# Mutating an antibody Fv against a Burkholderiaceae DUF6900 protein

The target is a DUF6900 domain-containing protein from Burkholderiaceae: MHDERLELLLAISRRTLGIESFELTGKPTADVHLVSVEDIGRALESAYDAGLIVGYRMGRAECEESA

The starting Fv, with VH and VL each numbered sequentially: VH: QITLKESGPTLVKPTQTLTLTCTVSGFSLTDYYVHWIRQPPGKALEWLGVIQVLGFQDYNAAFMSRLTITKDNSKNQVVLTMNNMDPVDTATYYCARSGRYDHAFDYWGQGTLVTVSS VL: DIQMTQSPSSLSASVGDRVTITCKASQDVFGFVAWYQQKPGKAPKLLIYDASVRHTGVPDRFSGSGYGTDFTFTISSLQPEDIATYFCQQIFFGVSTFGQGTKLEIK

Predicted starting complex, target first:
């Protein structure tokens, strides 16, 4: 199942961490990444905000349909 | 009332460092992102960078080697530093805010024209 | 980096006309697109955010649509005060790109 939330998190990971996939290959050279704490901070703040944005959009859409 | 205002020098010589301050009022820098944008005369808007609520920065790749954005939450100030100015950097510089749950620059400063010339 | 390709670069139309401006993103931007109006000597003014949501106080004649990579901004009935340059923008968690702008003039 294609999940928009997963695509959004992958887009954040790609942009902030350079990590293109969350699927494990079983090879440490592909599954383990060296990332800076600053990059981790950007990624986590962006993911937190993604949750806020998705929630806000869902709430707005429901209000507009009810009106 | 929500305001942002850019201040700093309006004339800079080539190779000098530009420092601009965005002073905000009516909202907290712990709740909103602040961005810097510039616009060369008669040309398109160029996004320069952002400082996020927690203080992480991100920059336009074309400028990242020359830019630093910092903030002081208690002084309501966001500071842009841009090194090695060149005449092509002549532009109006704006600061603007964005919220965490809407991706839009809803309030902008009036802008300040910075001229880079010998 | 994400690029926003805006077209047309300039447009001339009559009062009452329907005006359409497009932006194409170089990759999926999940509807994180805003549209701005800028008059000479002024800072840009937000019209549309989230691709389709009008900002407070924006007249109903302004609208936006799109998701993914293709976005459209429409003025349903052009008014004389709508003479300006219009910009699209994507913003994605601390990174932003503006379109090149569309200068709108009245015939």
């Amino acid at each position: 199942m294609h999940d928009e939330r997963l695509e959004l998190l992958l887009a954040i990971s790609r942009r902030t961490l350079g990590i293109e996939s969350f699927e494990l290959t079983g090879k440490p050279t592909a599954d383990v990444h060296l990332v800076s704490v600053e990059d981790i901070g950007r990624a986590l703040e962006s993911a937190y905000d993604a949750g806020l944005i998705v929630g806000y959009r869902m709430g707005r859409a429901e209000c507009e349909e009810s009106a | 009332q929500i305001t942002l205002k850019e201040s700093g020098p309006t004339l800079v010589k080539p190779t000098q460092t530009l420092t601009l301050t965005c002073t905000v009022s009516g909202f907290s820098l712990t709740d909103y992102y602040v961005h810097w944008i510039r616009q060369p005369p008669g040309k398109a808007l160029e996004w320069l960078g952002v400082i996020q609520v927690l203080g992480f920065q991100d920059y336009n790749a074309a400028f990242m080697s020359r830019l630093t954005i910092t903030k002081d939450n208690s002084k309501n100030q966001v500071v842009l530093t841009m090194n090695n100015m060149d005449p092509v950097d002549t532009a109006t510089y704006y600061c603007a805010r964005s919220g965490r749950y809407d991706h839009a620059f809803d309030y902008w400063g009036q802008g300040t024209l910075v001229t880079v010339s010998s | 980096d994400i690029q926003m390709t805006q077209s047309p670069s300039s447009l001339s139309a009559s009062v009452g006309d329907r005006v359409t401006i497009t932006c194409k993103a170089s990759q999926d931007v999940f509807g994180f697109v805003a549209w701005y109006q800028q008059k000479p000597g002024k800072a840009p003014k937000l019209l549309i955010y989230d691709a389709s949501v009008r900002h407070t106080g924006v007249p109903d004649r302004f609208s936006g649509s799109g998701y993914g990579t293709d976005f459209t901004f429409t003025i349903s009935s052009l008014q004389p005060e709508d003479i300006a340059t219009y910009f699209c923008q994507q913003i994605f968690f601390g990174v932003s790109t503006f379109g090149q702008g569309t200068k709108l003039e009245i015939k």

All structures and binding effects here are computed predictions, not measurements.

## 1. VH Phe56→Trp

For VH Phe56→Trp, predicted binding is on a par with the parent sequence. In CDR-H2, the phenyl ring rests against target Glu38, Gly41 and Arg42, and the larger indole meets the same residues without finding a new partner. The phenylalanine stays.

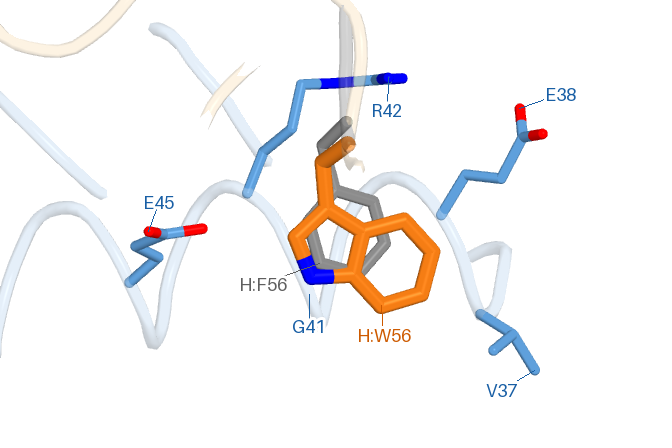
VH Phe56→Trp beside target Glu38, Gly41 and Arg42, with the old side chain gray, the new one orange and target residues blue. The close-ups each come from a single predicted structure, whose polar contacts are dashed; only those that persist from model to model count as bonds in the text.

## 2. VL Phe32→Leu

After VL Phe32→Leu, the Fv is predicted to bind more tightly. The CDR-L1 phenylalanine touches target Ile53 and Arg57, whereas leucine keeps only Ile53, a natural aliphatic partner. Over in CDR-H3, VH Arg100 now reaches target Leu52, and VH His103 gains a hydrogen bond to target Asp49. The smaller side chain may let the neighboring loop settle better against the helix. This mutant becomes the parent sequence.

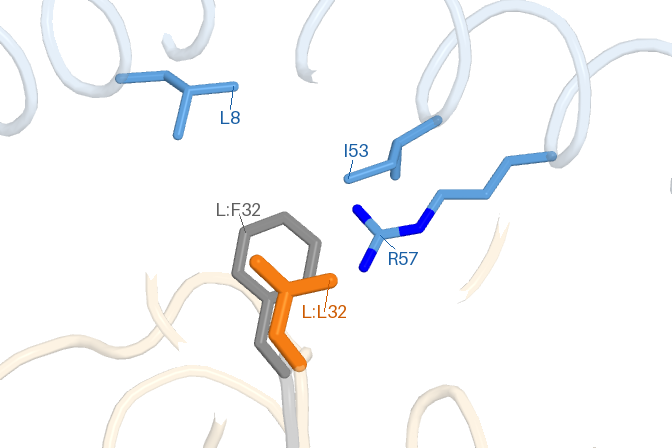
VL Phe32→Leu with target Leu8, Ile53 and Arg57.

## 3. VL Gly31→Gln

Modeled next is VL Gly31→Gln, which appears to impair binding severely. Glycine only grazes target Arg57. Glutamine lies against that arginine and hydrogen-bonds to it, but the bond from the VL Phe30 backbone to the same arginine disappears. The new contacts seem a poor trade for a loop conformation that may depend on glycine, which is retained.

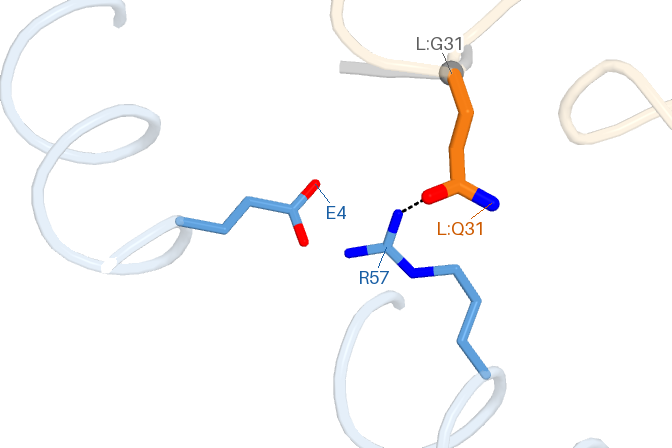
VL Gly31→Gln with target Glu4 and Arg57.

## 4. VL Phe92→Tyr

VL Phe92→Tyr lowers the predicted affinity. This CDR-L3 phenylalanine sits against target Leu8 and Ala11, and tyrosine holds on to the alanine alone. A hydroxyl is costly to bury on a nonpolar surface, so it plausibly shifts the ring away from the leucine. The mutation is dropped.

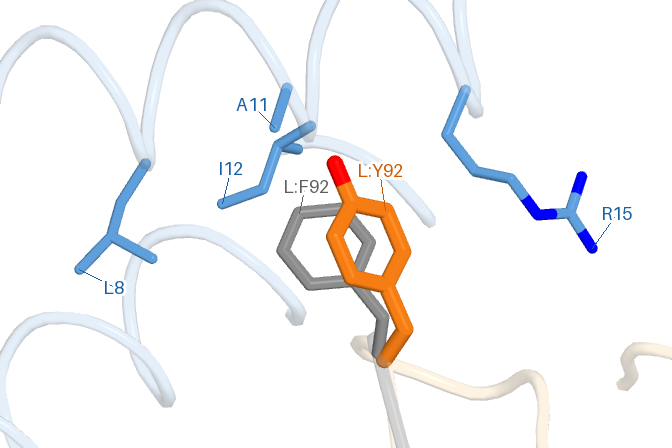
VL Phe92→Tyr with target Leu8, Ala11, Ile12 and Arg15.

## 5. VH Tyr101→Pro

Once VH Tyr101→Pro is made, the Fv is expected to grip about as tightly as the parent sequence. Proline preserves the CDR-H3 contacts with target Leu52 and Tyr56 and adds Ile53, while VL Tyr49 comes against target Tyr56. However, VH His103 leaves target Ile53, and VL Asp50 loses its packing against target Arg57. These changes may cancel, and the tyrosine stays.

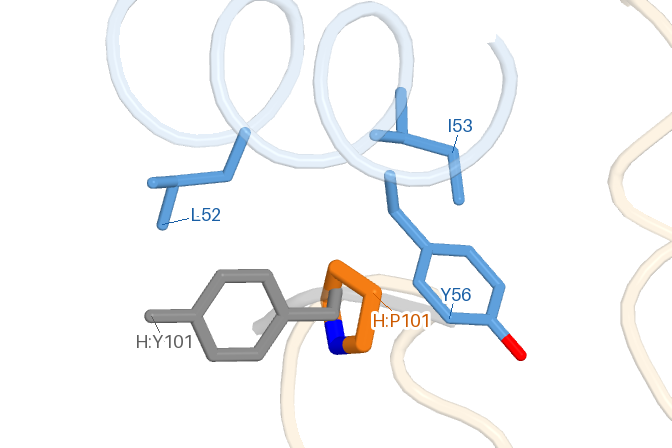
VH Tyr101→Pro with target Leu52, Ile53 and Tyr56.

## 6. VH Gln57→Thr

The VH Gln57→Thr mutant, set against the parent sequence, is predicted to be an equivalent binder. Both residues hydrogen-bond to target Arg42 through their main chain, which probably explains why the side chain matters so little. Glutamine is kept.

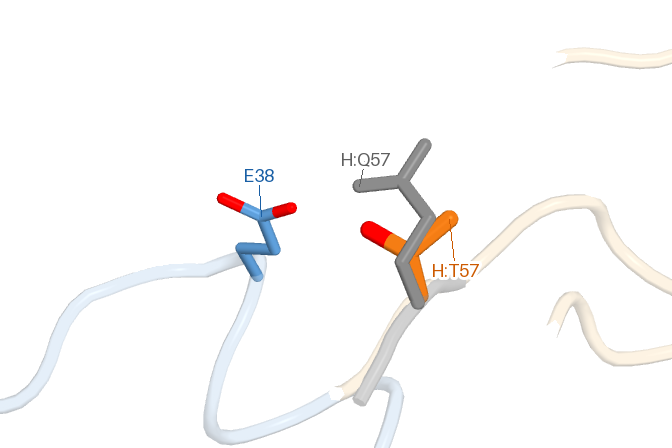
VH Gln57→Thr with target Glu38.

## 7. VH Phe56→Arg

With VH Phe56→Arg, computed binding comes out level with the parent sequence. Arginine lies against target Gly41 and Arg42, just as phenylalanine now does, and forms no salt bridge despite the nearby target glutamates. Its long stem presumably stands in for the ring. The parent sequence is unchanged.

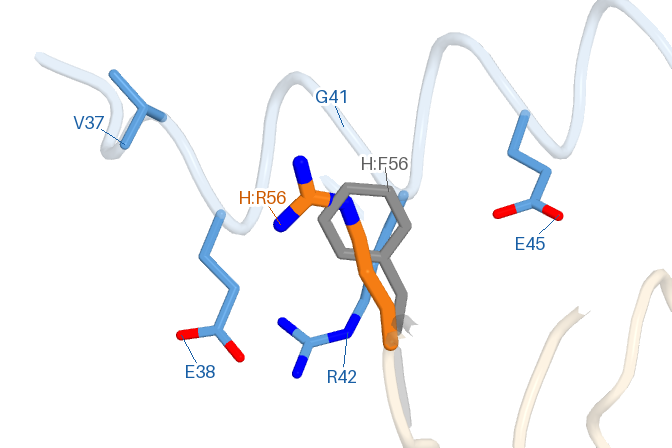
VH Phe56→Arg with target Glu38, Gly41, Arg42 and Glu45.

## 8. VH Asp58→Gln

After VH Asp58→Gln, the Fv is expected to bind as before. Either residue touches target Arg42, and the aspartate has no salt bridge to lose. Elsewhere, VH Gln52 exchanges its packing against target Glu45 for a hydrogen bond, and VH Arg100 slips off target Leu52. The mutation is not carried forward.

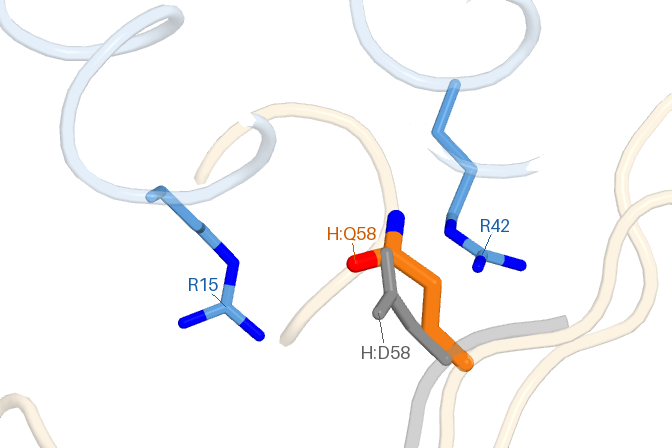
VH Asp58→Gln with target Arg15 and Arg42.

## 9. VL Gly31→Tyr

Here the modeled mutation is VL Gly31→Tyr, and it appears to weaken binding. Where glycine merely brushes target Arg57, the ring covers both Ile53 and Arg57. In exchange, VL Leu32 and VL Asp50 lose their respective packing against those residues, and the VL Phe30 backbone again loses its hydrogen bond to the arginine. That bond is a casualty of both glycine replacements, making it a likely contributor to both losses. Glycine stays.

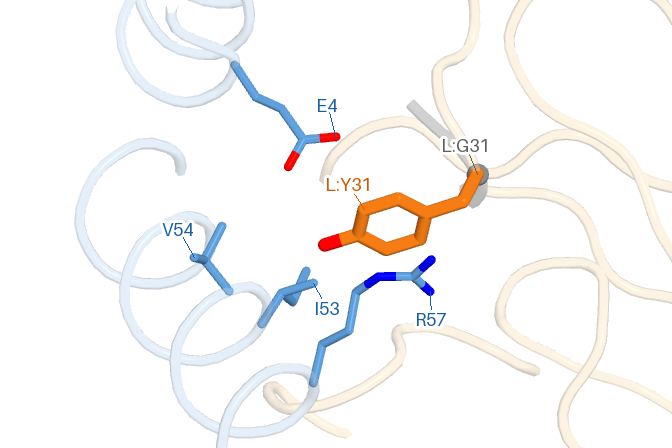
VL Gly31→Tyr with target Glu4, Ile53, Val54 and Arg57.

## 10. VH Gln52→Arg

VH Gln52→Arg raises the predicted affinity. The CDR-H2 glutamine simply leans on target Glu45. Arginine keeps that contact and adds a salt bridge to it, lies along target Arg42, and hydrogen-bonds to target Ser46 and the Arg42 backbone. Framework residue VL Ile2 also picks up target Arg15.

The gain probably comes from the reach and charge of the guanidinium group, which can pair with a carboxylate while donating hydrogen bonds across adjacent helical turns. This mutant, which also carries VL Leu32, becomes the parent sequence.

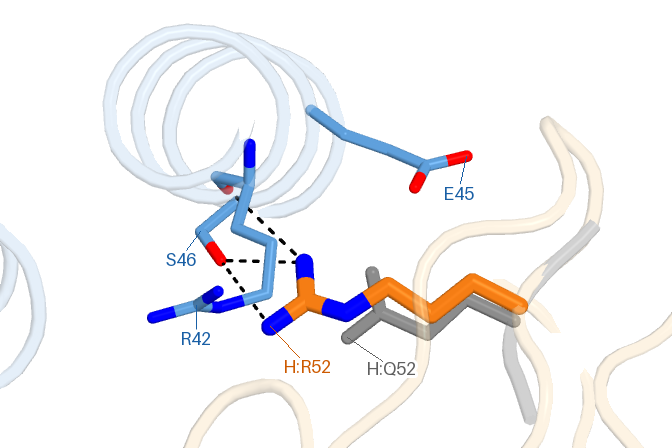
VH Gln52→Arg with target Arg42, Glu45 and Ser46.

## 11. VH Val53→Lys

With VH Val53→Lys in place, the Fv is predicted to hold the target about as firmly as the parent sequence does. Valine scarcely reaches target Glu45, while lysine forms a salt bridge with target Asp49. Meanwhile, VH Arg100 loses its salt bridge to target Glu45 and its packing against Tyr48 and Asp49. The two cations seem to compete for one acidic patch, and valine is retained.

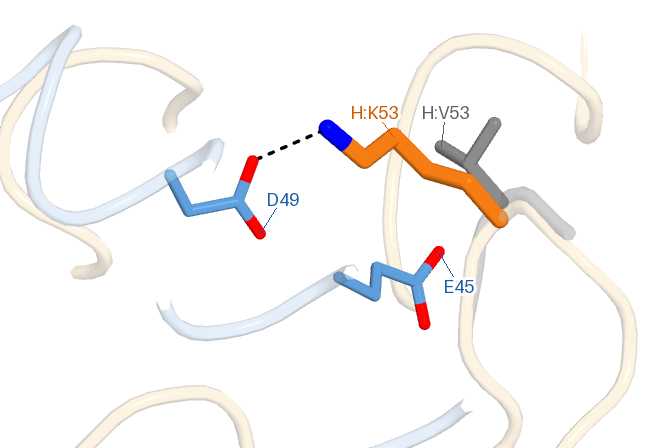
VH Val53→Lys with target Glu45 and Asp49.

## 12. VH Gly99→Asn

Compared with the parent sequence, the VH Gly99→Asn mutant is computed to bind equally well. Although this position lies in CDR-H3, neither residue makes a lasting contact with the target. The loop apparently tolerates a side chain here, but the mutation is not kept.

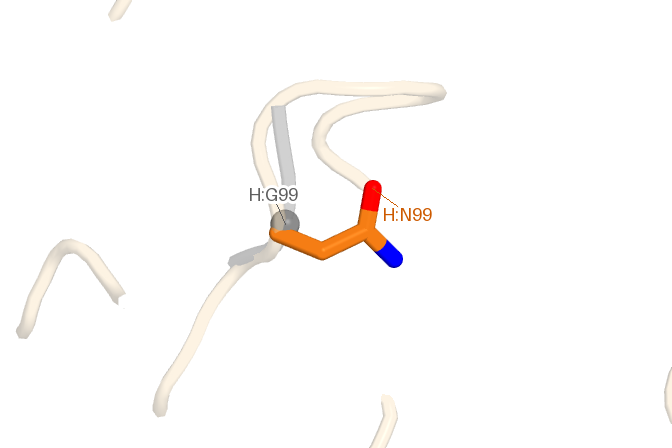
VH Gly99→Asn, with no target residue near enough to draw.

## 13. VH Tyr101→Ala

For VH Tyr101→Ala, the predicted result is parity with the parent sequence. Alanine still touches target Tyr56 but gives up Leu52, and VL Tyr49 loses a hydrogen bond to target Tyr56. Together with the proline mutant, this suggests that the ring contributes little despite its contacts. The parent sequence stands.

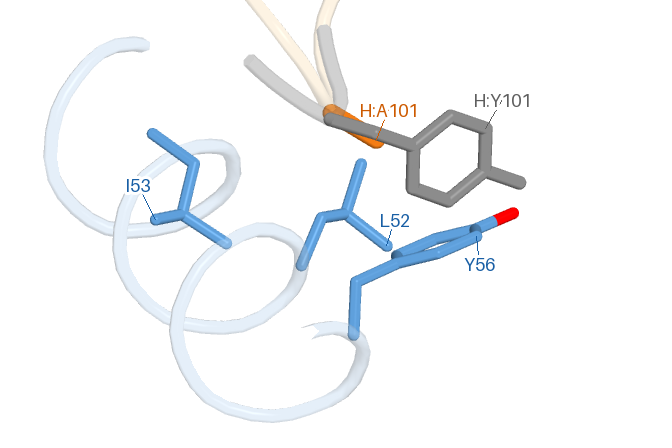
VH Tyr101→Ala with target Leu52, Ile53 and Tyr56.

## 14. VH Leu54→Tyr

After VH Leu54→Tyr, modeled binding is much as before. Leucine rests on target Glu45 and hydrogen-bonds to it through the backbone. Tyrosine keeps only the packing, and VL Phe92 loses touch with target Leu8. The contacts do not explain why these losses go unpenalized. Leucine stays.

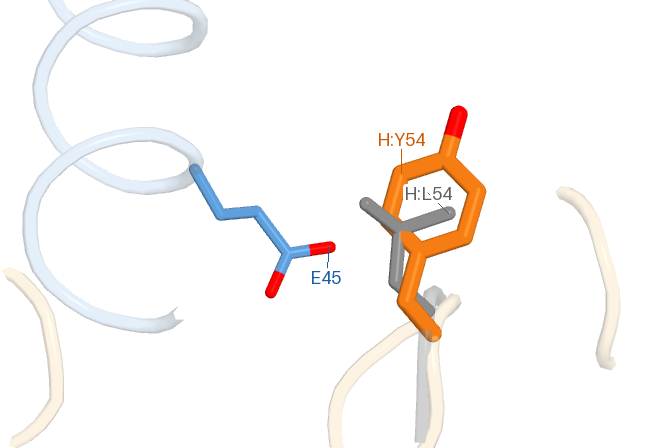
VH Leu54→Tyr with target Glu45.

## 15. VH Leu54→Ile

When VH Leu54→Ile is modeled, it appears to leave binding unaffected. Isoleucine preserves both interactions with target Glu45 and also reaches Gly41. That glutamate gains a hydrogen bond from VH Tyr33 and packing from VH Arg100, while VH Phe56 comes away from target Arg42. The rearrangement brings no evident net benefit and is not carried forward.

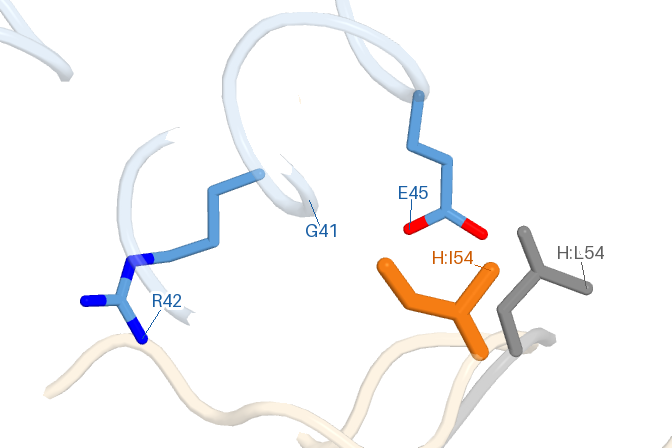
VH Leu54→Ile with target Gly41, Arg42 and Glu45.

## The final design and what the target wants

The best design carries VL Phe32→Leu/VH Gln52→Arg: VH: QITLKESGPTLVKPTQTLTLTCTVSGFSLTDYYVHWIRQPPGKALEWLGVIRVLGFQDYNAAFMSRLTITKDNSKNQVVLTMNNMDPVDTATYYCARSGRYDHAFDYWGQGTLVTVSS VL: DIQMTQSPSSLSASVGDRVTITCKASQDVFGLVAWYQQKPGKAPKLLIYDASVRHTGVPDRFSGSGYGTDFTFTISSLQPEDIATYFCQQIFFGVSTFGQGTKLEIK

It is predicted to bind far better than the starting Fv, although confidence in the modeled interface is only moderate.

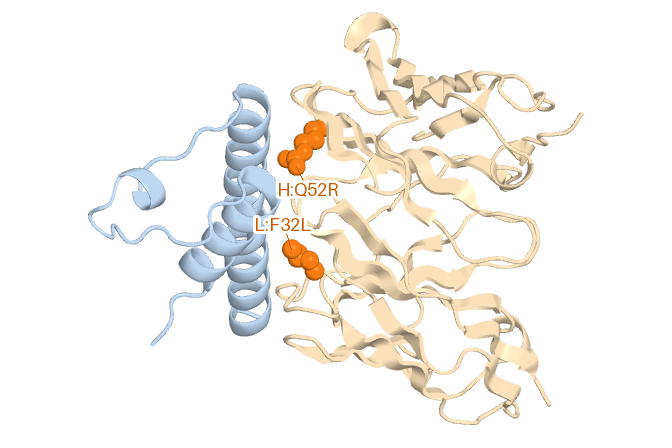
The final complex, with the target pale blue, the Fv pale orange, and the VL Leu32 and VH Arg52 side chains as orange spheres.

The predictions favor cations and hydrogen-bond donors facing target Glu45 and Asp49. Arginine at VH 52 improves on glutamine, joining VH Tyr33, Arg100 and His103 around this acidic patch. A further cation at VH 53 seems only to compete with them.

The nonpolar surface around target Leu8, Ala11, Ile12 and Ile53 calls for hydrophobic partners, supplied by VL Phe30, Leu32, Phe92 and Phe93. Leucine is preferred to phenylalanine at VL 32, and phenylalanine to tyrosine at VL 92. Nearby, VL Asp50 pairs with target Arg57 and Arg60. For positions never mutated, these roles rest on modeled contacts alone.

VH 54, 56, 57, 58, 99 and 101 accept the replacements tried without a predicted gain. What the predictions disfavor is a hydroxyl on the VL Phe92 ring or a bulky replacement for VL Gly31, especially glutamine: keeping the glycine preserves the VL Phe30 backbone hydrogen bond to target Arg57.